Questions about an antibody Fv and a muconolactone isomerase domain protein

The target is a muconolactone isomerase domain-containing protein from Chloroflexota, with the sequence: MLFYIKGELREQESLPVEKWLGMVASTWQLIKQLENNGKVLAGGAMIGQRAGCVIVDVDSNEELSDLLTRLPVAGYMNWEVVPLIPADTALESAKWALQQLSLAGTR

The starting antibody Fv has a heavy chain (HC) and a light chain (LC), each numbered sequentially: VH: QVQLVQSGAEVKKPGASVKVSCKASGYTFTDYLIHWVRQAPGQGLEWMGNIDAGPGFTNYAEKFKNRVTMTRDTSISTAYMELSRLRSDDTAVYYCARQDGDTGLDYWGQGTLVTVSS VL: DIVMTQSPLSLPVTPGEPASISCRSSQNLLRSNGRNPLEWYLQKPGQSPQLLIYKISNRASGVPDRFSGSGSGTDFTLKISRVEAEDVGVYYCFQSLGRLRTFGQGTKVEIK

In silico complex, binder last:
Amino acid sequence: MLFYIKGELREQESLPVEKWLGMVASTWQLIKQLENNGKVLAGGAMIGQRAGCVIVDVDSNEELSDLLTRLPVAGYMNWEVVPLIPADTALESAKWALQQLSLAGTR
Amino acid sequence: QVQLVQSGAEVKKPGASVKVSCKASGYTFTDYLIHWVRQAPGQGLEWMGNIDAGPGFTNYAEKFKNRVTMTRDTSISTAYMELSRLRSDDTAVYYCARQDGDTGLDYWGQGTLVTVSS
Amino acid sequence: DIVMTQSPLSLPVTPGEPASISCRSSQNLLRSNGRNPLEWYLQKPGQSPQLLIYKISNRASGVPDRFSGSGSGTDFTLKISRVEAEDVGVYYCFQSLGRLRTFGQGTKVEIK
Repeated sequence: MLFYIKGELREQESLPVEKWLGMVASTWQLIKQLENNGKVLAGGAMIGQRAGCVIVDVDSNEELSDLLTRLPVAGYMNWEVVPLIPADTALESAKWALQQLSLAGTR
Repeated sequence: QVQLVQSGAEVKKPGASVKVSCKASGYTFTDYLIHWVRQAPGQGLEWMGNIDAGPGFTNYAEKFKNRVTMTRDTSISTAYMELSRLRSDDTAVYYCARQDGDTGLDYWGQGTLVTVSS
Repeated sequence: DIVMTQSPLSLPVTPGEPASISCRSSQNLLRSNGRNPLEWYLQKPGQSPQLLIYKISNRASGVPDRFSGSGSGTDFTLKISRVEAEDVGVYYCFQSLGRLRTFGQGTKVEIK
């Protein structure tokens, strides 16, 4: 199951810079480990923002929830969670739709 | 001194299950992945799946997905692979191996021979 | 599923001579993040496999510098600059791009 995940530090959070940077470093270490196991496919820190995003591949919603709650920054973030379909599936859907228009045009 | 020690050889009948253990020592078990790889007699290596020893997240090769279960016990630093509904073509040596970050499978167990015969 | 195809499957060598093993993947393995999820393993007769090369070209600890890895995209090569008797065994390439991993078929290196 494929997801886009964005985490953004809540505007009202007032954290000492040293504490924040420590949590960010630990979070990226965990994300690198998830990349090593293929649970994270890609991601990065969003330039100019206290935010990051990843593409994840997990077996269930429960696994996704567990993945996110283990991140040190989790309790300080606003989360955006967007389910995705693979590009091959999106291509097949578009080809099917084009075929329906073609069949309608040949009637 | 990193070491992975596997359980002893087993003989099973078709339709049974087998559970192979892999006891880790010399490192922090929960920081690493454990992979399971098998090798049938005279054949190449076949990846079966892995487990993150910390959170317990698994990945299974499609071929084994419906028959394999990988678990771990963090209190004794031990990983387990259970294969059910055994067939004669499951006769193989089963290895556990550790993954350290992105540096590959750096330490391997000694292997466990599982023989499936009627 | 990413298929890994090795060539040759059998490689008789003379000690002191170079050897080269090819591995091809059914998908591009390179990523912009530098992960480079391609490894080489050696299984000597009667032994467990051992890691030789990780991330295409990095030698594992204790691996002699006569072993080198190279490649990009879908084409990867393991080279042994001067084969020694202790290098006999079966060599496997291995991909770890996503959640699923795949070994190549193996290349048996033996003294002729």

Every structure and outcome here is computed, not measured: binding is judged from modelled complexes and how favorable their interfaces score.

What happens when HC p.Pro55Met is made in CDR-H2? The variant is a better predicted binder and becomes the template. Pro55 packs only on target Arg70, whereas Met55 also reaches target Leu30, Gln33 and Leu34, and its backbone hydrogen-bonds to Arg70. The likely reason is that methionine's longer, flexible, apolar side chain covers more of this surface.

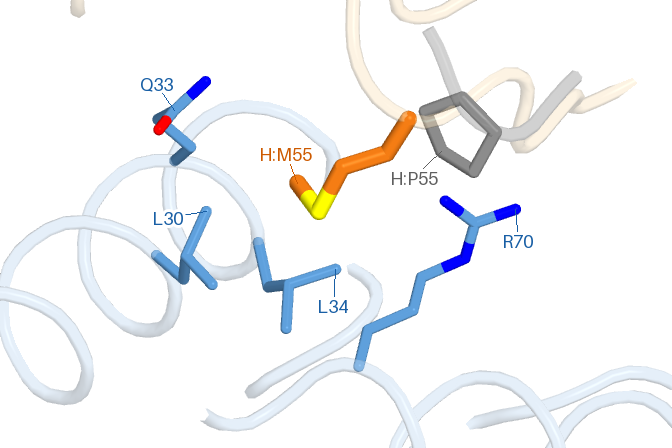
HC p.Pro55Met, with the old side chain in gray, the new one in orange and target residues Leu30, Gln33, Leu34 and Arg70 in blue. The close-ups each come from a single predicted structure, whose polar contacts are dashed; the text follows the consensus of the predictions, so the two can differ.

What if four loops change together, with HC p.Leu33Asn in CDR-H1, HC p.Asp52Ser and p.Phe57Tyr in CDR-H2, and LC p.Arg99Asp in CDR-L3? This set is a far poorer predicted binder, so the template stays. The model no longer places the partners reliably, and no new contacts can be read. In the template, LC Arg99 forms salt bridges with target Asp57 and Asp59; an aspartate there would probably repel them, though the round cannot separate the four effects.

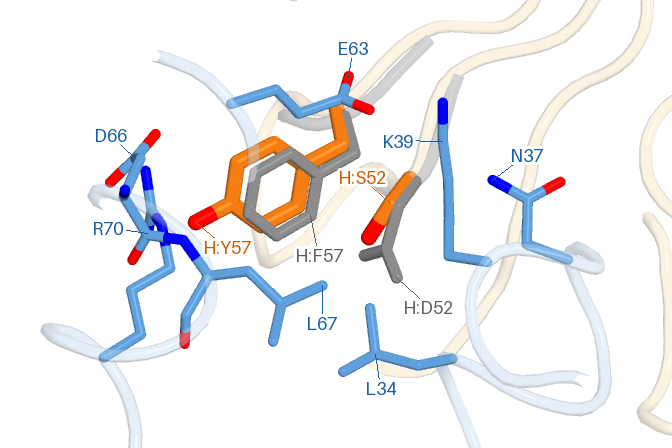
HC p.Phe57Tyr and p.Asp52Ser, laid onto the earlier design's pose, with target Leu34, Asn37, Lys39, Glu63, Asp66, Leu67 and Arg70.

How does the complex respond to HC p.Asp52Leu, p.Phe57Arg and p.Thr58Ala in CDR-H2, joined by HC p.Gly101Asn in CDR-H3? The combination is predicted to destabilize the complex strongly, and the template is kept. Phe57 normally packs on target Leu34, Glu63, Asp66, Leu67 and Arg70, but the variant's arrangement is too uncertain to show what replaces this. A charged arginine is probably a poor stand-in for an aromatic ring beside the two leucines, yet no single substitution can be blamed.

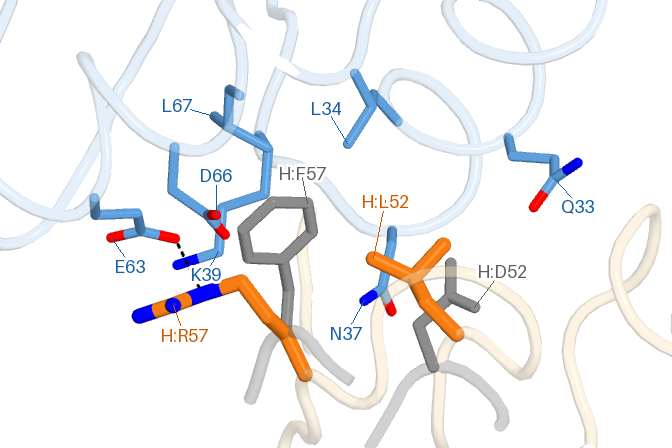
HC p.Phe57Arg and p.Asp52Leu, with target Gln33, Leu34, Asn37, Lys39, Glu63, Asp66 and Leu67.

Can the heavy chain take HC p.Thr30Ile and p.Asp31Ser in CDR-H1, p.Asn50Leu in CDR-H2 and p.Gly101Tyr in CDR-H3? As a group they make a much poorer predicted binder, and none is carried forward. Three of the original residues only graze the target; the fourth, Asn50, hydrogen-bonds to target Asn37. Leucine cannot make that bond, which may contribute, but the variant has no dependable pose to confirm it.

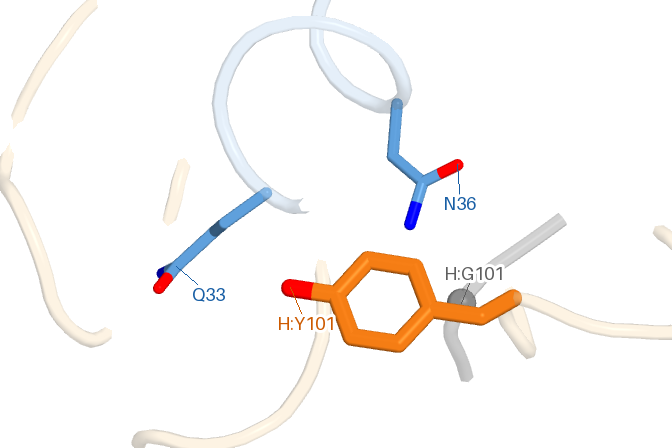
HC p.Gly101Tyr, with target Gln33 and Asn36.

And if only that CDR-H2 asparagine changes, as HC p.Asn50Tyr? Even alone, the substitution is predicted to destabilize the complex greatly, and the template is unchanged. Asn50's hydrogen bond to target Asn37 is its one clear contact, and the model cannot settle on a replacement. Tyrosine lacks the amide and is much bulkier, so it probably does not suit the space.

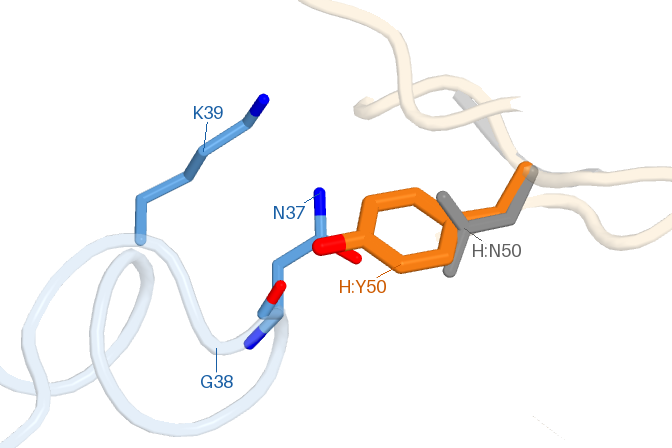
HC p.Asn50Tyr, laid onto the earlier design's pose, with target Asn37, Gly38 and Lys39.

What does LC p.Arg101Gly do in CDR-L3? It gives a far poorer predicted binder, and the template remains as it is. The Arg101 side chain hydrogen-bonds to the backbone of target Asn36. Glycine has no side chain with which to make that bond, a plausible reason why the predicted docking loses its certainty.

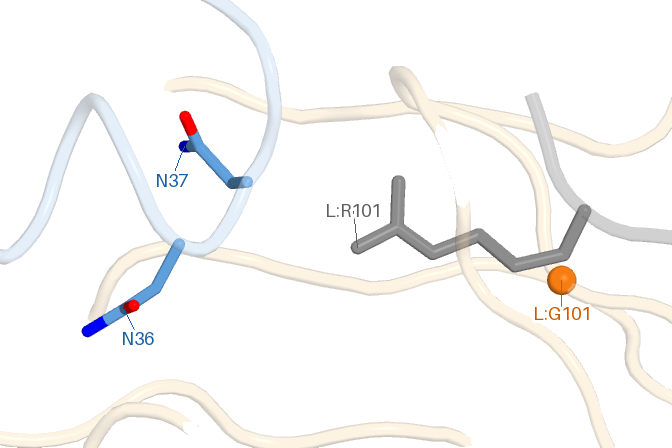
LC p.Arg101Gly, with target Asn36 and Asn37.

What comes of HC p.Leu33Ile in CDR-H1, HC p.Asp102Glu in CDR-H3, and LC p.Ser32Phe and p.Asn36Thr in CDR-L1? Together they are predicted to stabilize the complex, and all four enter the template. Ile33 packs on target Asn36 as well as Asn37, and Phe32 gains packing on target Ala42, where Ser32 has no steady contact. Glu102 still only skims Asn36, Thr36 touches nothing steadily, and LC Arg35 loses its packing on target Glu35. The added apolar contact may help, but credit belongs to the set.

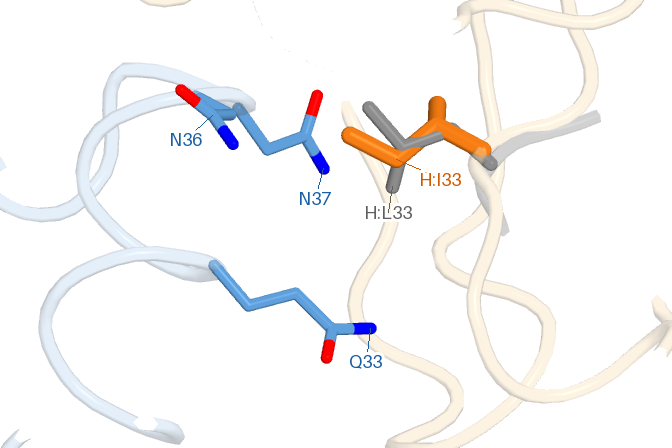
HC p.Leu33Ile, with target Gln33, Asn36 and Asn37.

Does the new template accept HC p.Asn59Trp in CDR-H2, HC p.Glu102Asp in CDR-H3, LC p.Phe32Leu in CDR-L1 and LC p.Arg101Gln in CDR-L3? The result is a far poorer predicted binder, and all four are dropped. Asn59 hydrogen-bonds to target Asn37, including its backbone, and to target Lys39. Tryptophan is larger and lacks the amide, so those bonds are probably hard to replace; with no trustworthy pose, the shares of the four stay unknown.

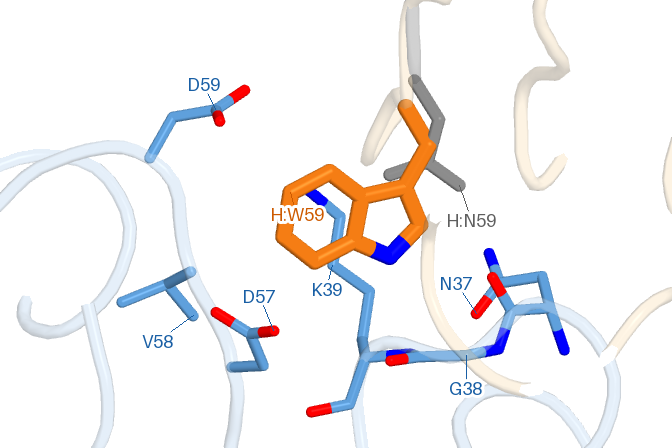
HC p.Asn59Trp, with target Asn37, Gly38, Lys39, Asp57, Val58 and Asp59.

Does HC p.Asp100Leu in CDR-H3 matter? Hardly: the variant is predicted to bind about as well as the template, which is retained. Neither Asp100 nor Leu100 makes a steady contact with the target, so a neutral outcome is unsurprising.

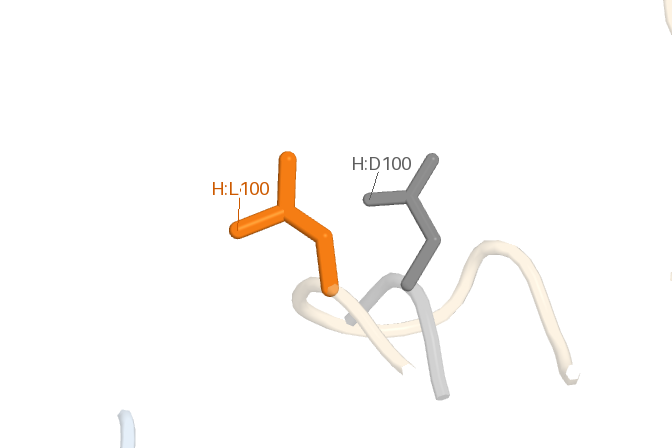
HC p.Asp100Leu, with no target residue close enough to be drawn.

What follows from HC p.Phe57Leu in CDR-H2, HC p.Gly101Ala in CDR-H3, and LC p.Gly98Asp and p.Arg101Gly in CDR-L3? The complex is predicted to be heavily destabilized, and the template holds. The model gives no reliable view of the new contacts. Losing the Arg101 side chain is already very costly by itself in an earlier round, so it may account for much of this, but the other three cannot be cleared.

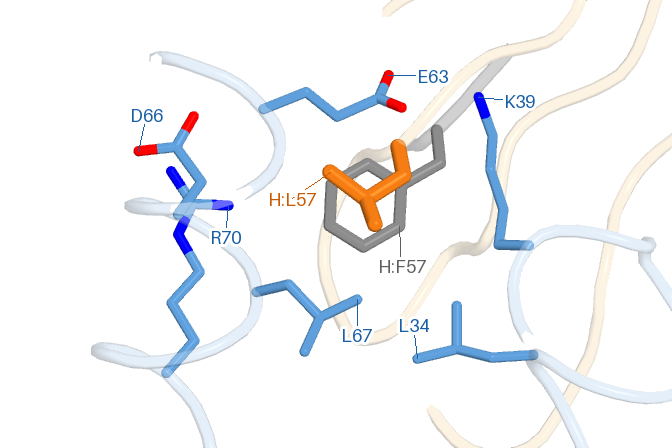
HC p.Phe57Leu, with target Leu34, Lys39, Glu63, Asp66, Leu67 and Arg70.

How much rests on the CDR-H2 asparagine if it is trimmed, as HC p.Asn59Ala? It is a poorer predicted binder, though not drastically so, and Asn59 stays in the template. The hydrogen bonds to target Asn37 and Lys39 disappear, leaving Ala59 with only a glancing touch on Lys39. Alanine's small apolar side chain cannot form them, which probably explains the loss.

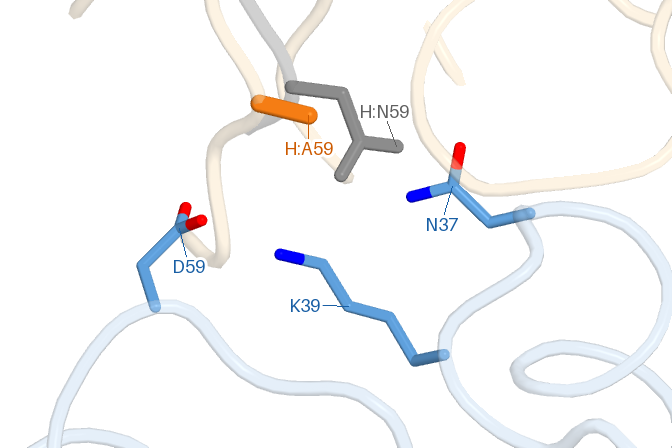
HC p.Asn59Ala, with target Asn37, Lys39 and Asp59.

What do LC p.Arg31Lys, p.Arg35Asn and p.Pro37Ala in CDR-L1 do alongside LC p.Leu100Phe in CDR-L3? The foursome is a better predicted binder and is carried into the template. The contacts do not explain why: Arg31 merely brushes target Glu35 and Asn36 beforehand, and none of the four new residues touches the target steadily. The gain belongs to the group, its source unresolved.

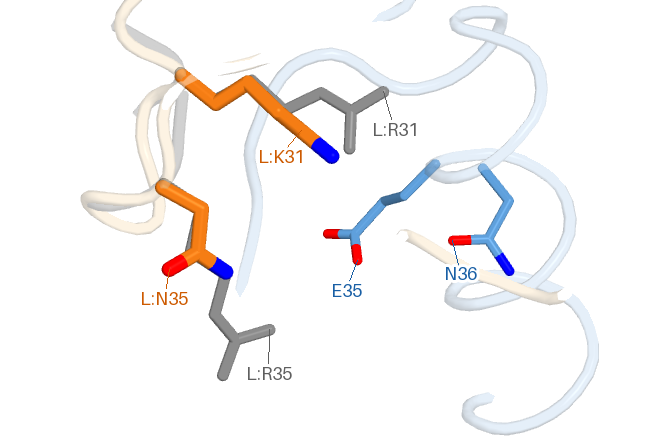
LC p.Arg31Lys and p.Arg35Asn, with target Glu35 and Asn36.

What if HC p.Ile33Ala in CDR-H1, p.Phe57Leu and p.Thr58Leu in CDR-H2, and p.Glu102Arg in CDR-H3 arrive together? They are predicted to destabilize the complex strongly, and the template is kept. This time the contacts are readable: Ala33 loses its packing on target Asn36 and Asn37, and Leu57 keeps only target Glu63. Leu58 retains its backbone hydrogen bond to target Lys39. Smaller side chains at 33 and 57 probably leave surface uncovered, although p.Glu102Arg also plays an unmeasured part.

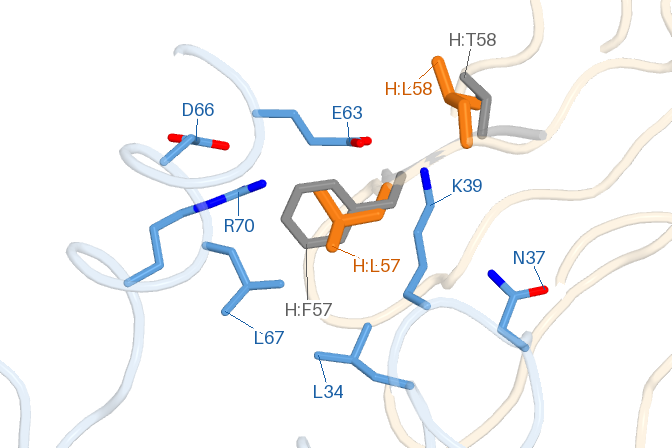
HC p.Phe57Leu and p.Thr58Leu, with target Leu34, Asn37, Lys39, Glu63, Asp66, Leu67 and Arg70.

Can HC p.Met55Pro in CDR-H2 be combined with HC p.Glu102Lys in CDR-H3, LC p.Thr36Asn in CDR-L1 and LC p.Phe100Leu in CDR-L3? This version is a far poorer predicted binder, so nothing changes in the template. Met55 packs on target Leu30, Gln33 and Leu34, and proline probably gives up much of that reach, in keeping with the first round. The modelled pose is too unsure to test this, and the other three may contribute.

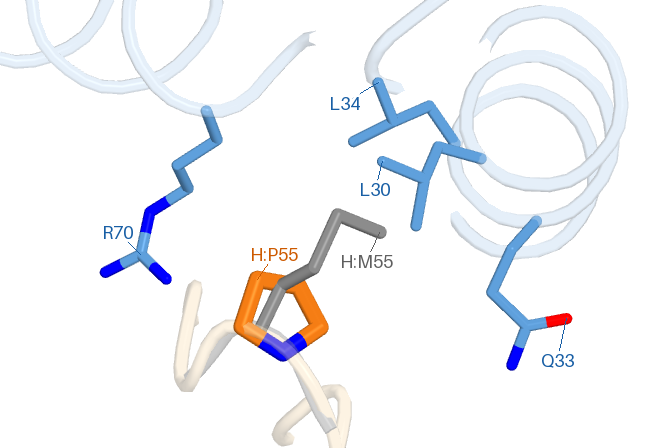
HC p.Met55Pro, laid onto the earlier design's pose, with target Leu30, Gln33, Leu34 and Arg70.

What happens with HC p.Asp52Glu in CDR-H2 and three CDR-L3 substitutions, LC p.Gly98Arg, p.Arg99Ser and p.Arg101Pro? The complex is predicted to be much less stable, and the template stands. Glu52 gains packing on target Gln33 and Arg98 on target Leu41, but Ser99 keeps only a hydrogen bond to the backbone of target Gly38, and Pro101 has no steady contact. Neutral serine cannot form Arg99's salt bridges to target Asp57 and Asp59, a likely part of the loss.

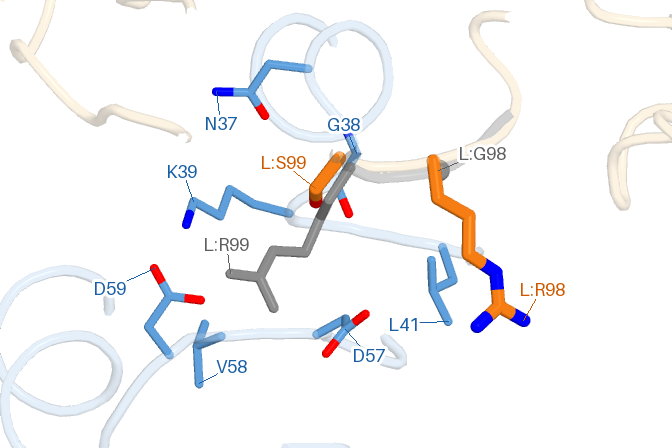
LC p.Arg99Ser and p.Gly98Arg, with target Asn37, Gly38, Lys39, Leu41, Asp57, Val58 and Asp59.

Do HC p.Asp52Asn and p.Phe57Tyr in CDR-H2 work with LC p.Phe32Tyr in CDR-L1 and LC p.Arg99Tyr in CDR-L3? Jointly they make a far poorer predicted binder, and the template is untouched. Tyrosine at LC 99 is aromatic but uncharged, so it probably cannot replace the salt bridges to the target aspartates. The variant's contacts are not resolved, and the four effects remain entangled.

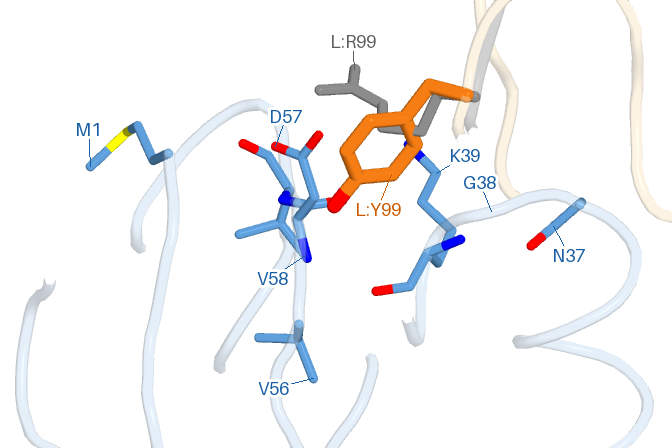
LC p.Arg99Tyr, laid onto the earlier design's pose, with target Met1, Asn37, Gly38, Lys39, Val56, Asp57 and Val58.

Would a milder change at that arginine, LC p.Arg99Lys, go with HC p.Asp31Leu in CDR-H1 and HC p.Thr58Ile and p.Asn59Asp in CDR-H2? The set is predicted to destabilize the complex severely, and the template persists. Lysine keeps the positive charge, so charge at LC 99 is not enough to rescue this combination. Asp59 lacks the amide of Asn59, which may matter, but without a settled pose the cause stays open.

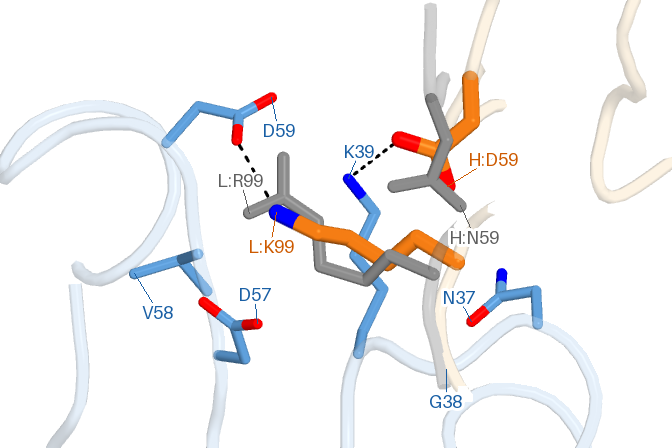
LC p.Arg99Lys and HC p.Asn59Asp, with target Asn37, Gly38, Lys39, Asp57, Val58 and Asp59.

What do HC p.Ile33Phe in CDR-H1, p.Phe57Met and p.Thr58Asn in CDR-H2, and p.Gly101His in CDR-H3 bring? They yield a far poorer predicted binder, and the template is not replaced. Phe33 trades target Asn36 for Gln33, and His101 adds a backbone hydrogen bond to Asn36, while Asn58 keeps its backbone bond to target Lys39. Met57, however, no longer packs on target Leu34, Asp66 or Arg70. Losing the aromatic ring there is a plausible cause, not an isolated one.

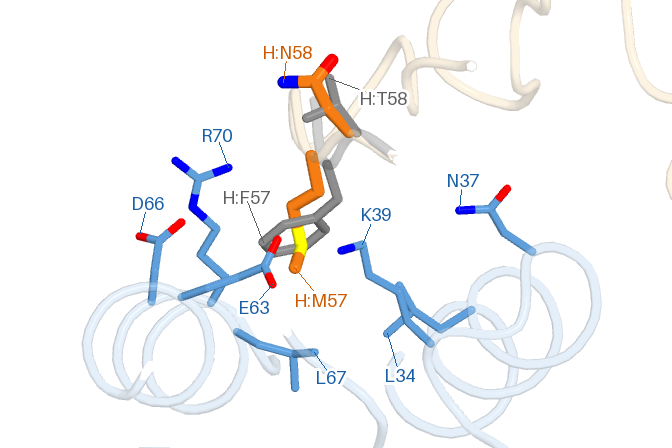
HC p.Phe57Met and p.Thr58Asn, with target Leu34, Asn37, Lys39, Glu63, Asp66, Leu67 and Arg70.

Which design stands at the end? It is the template formed when the four light-chain substitutions at 31, 35, 37 and 100 join the earlier gains, and it is a far better predicted binder than the start, with a moderately confident interface: VH: QVQLVQSGAEVKKPGASVKVSCKASGYTFTDYIIHWVRQAPGQGLEWMGNIDAGMGFTNYAEKFKNRVTMTRDTSISTAYMELSRLRSDDTAVYYCARQDGETGLDYWGQGTLVTVSS VL: DIVMTQSPLSLPVTPGEPASISCRSSQNLLKFNGNTALEWYLQKPGQSPQLLIYKISNRASGVPDRFSGSGSGTDFTLKISRVEAEDVGVYYCFQSLGRFRTFGQGTKVEIK

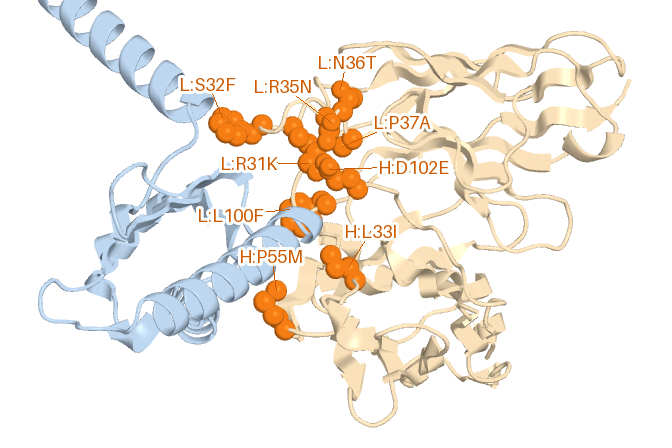
The whole final complex, with the target in pale blue, the binder in pale orange and the side chains that differ from the start as orange spheres.

What, then, does this target want from a binder? The predictions favor an apolar, flexible side chain at HC 55, where methionine outdoes proline on target Leu30, Gln33 and Leu34. They favor asparagine at HC 50 and HC 59, facing target Asn37 and Lys39: changing either one alone is costly, HC 50 especially. LC Arg101, which bonds to the backbone of target Asn36, also looks essential, since removing its side chain alone is very damaging.

Other lessons are softer because edits came together. HC 57 appears to want phenylalanine: tyrosine, arginine, leucine and methionine all appear only in losing sets. LC 99 appears to want arginine opposite target Asp57 and Asp59, as aspartate, serine, tyrosine and even lysine all occur in poor combinations. Isoleucine at HC 33 and phenylalanine at LC 32 belong to a favorable set, without separate proof. HC Asp100, away from the target, seems free to vary. The predictions advise against trimming or enlarging the asparagines, removing LC Arg101, or disturbing HC Phe57 and LC Arg99 without testing each change alone.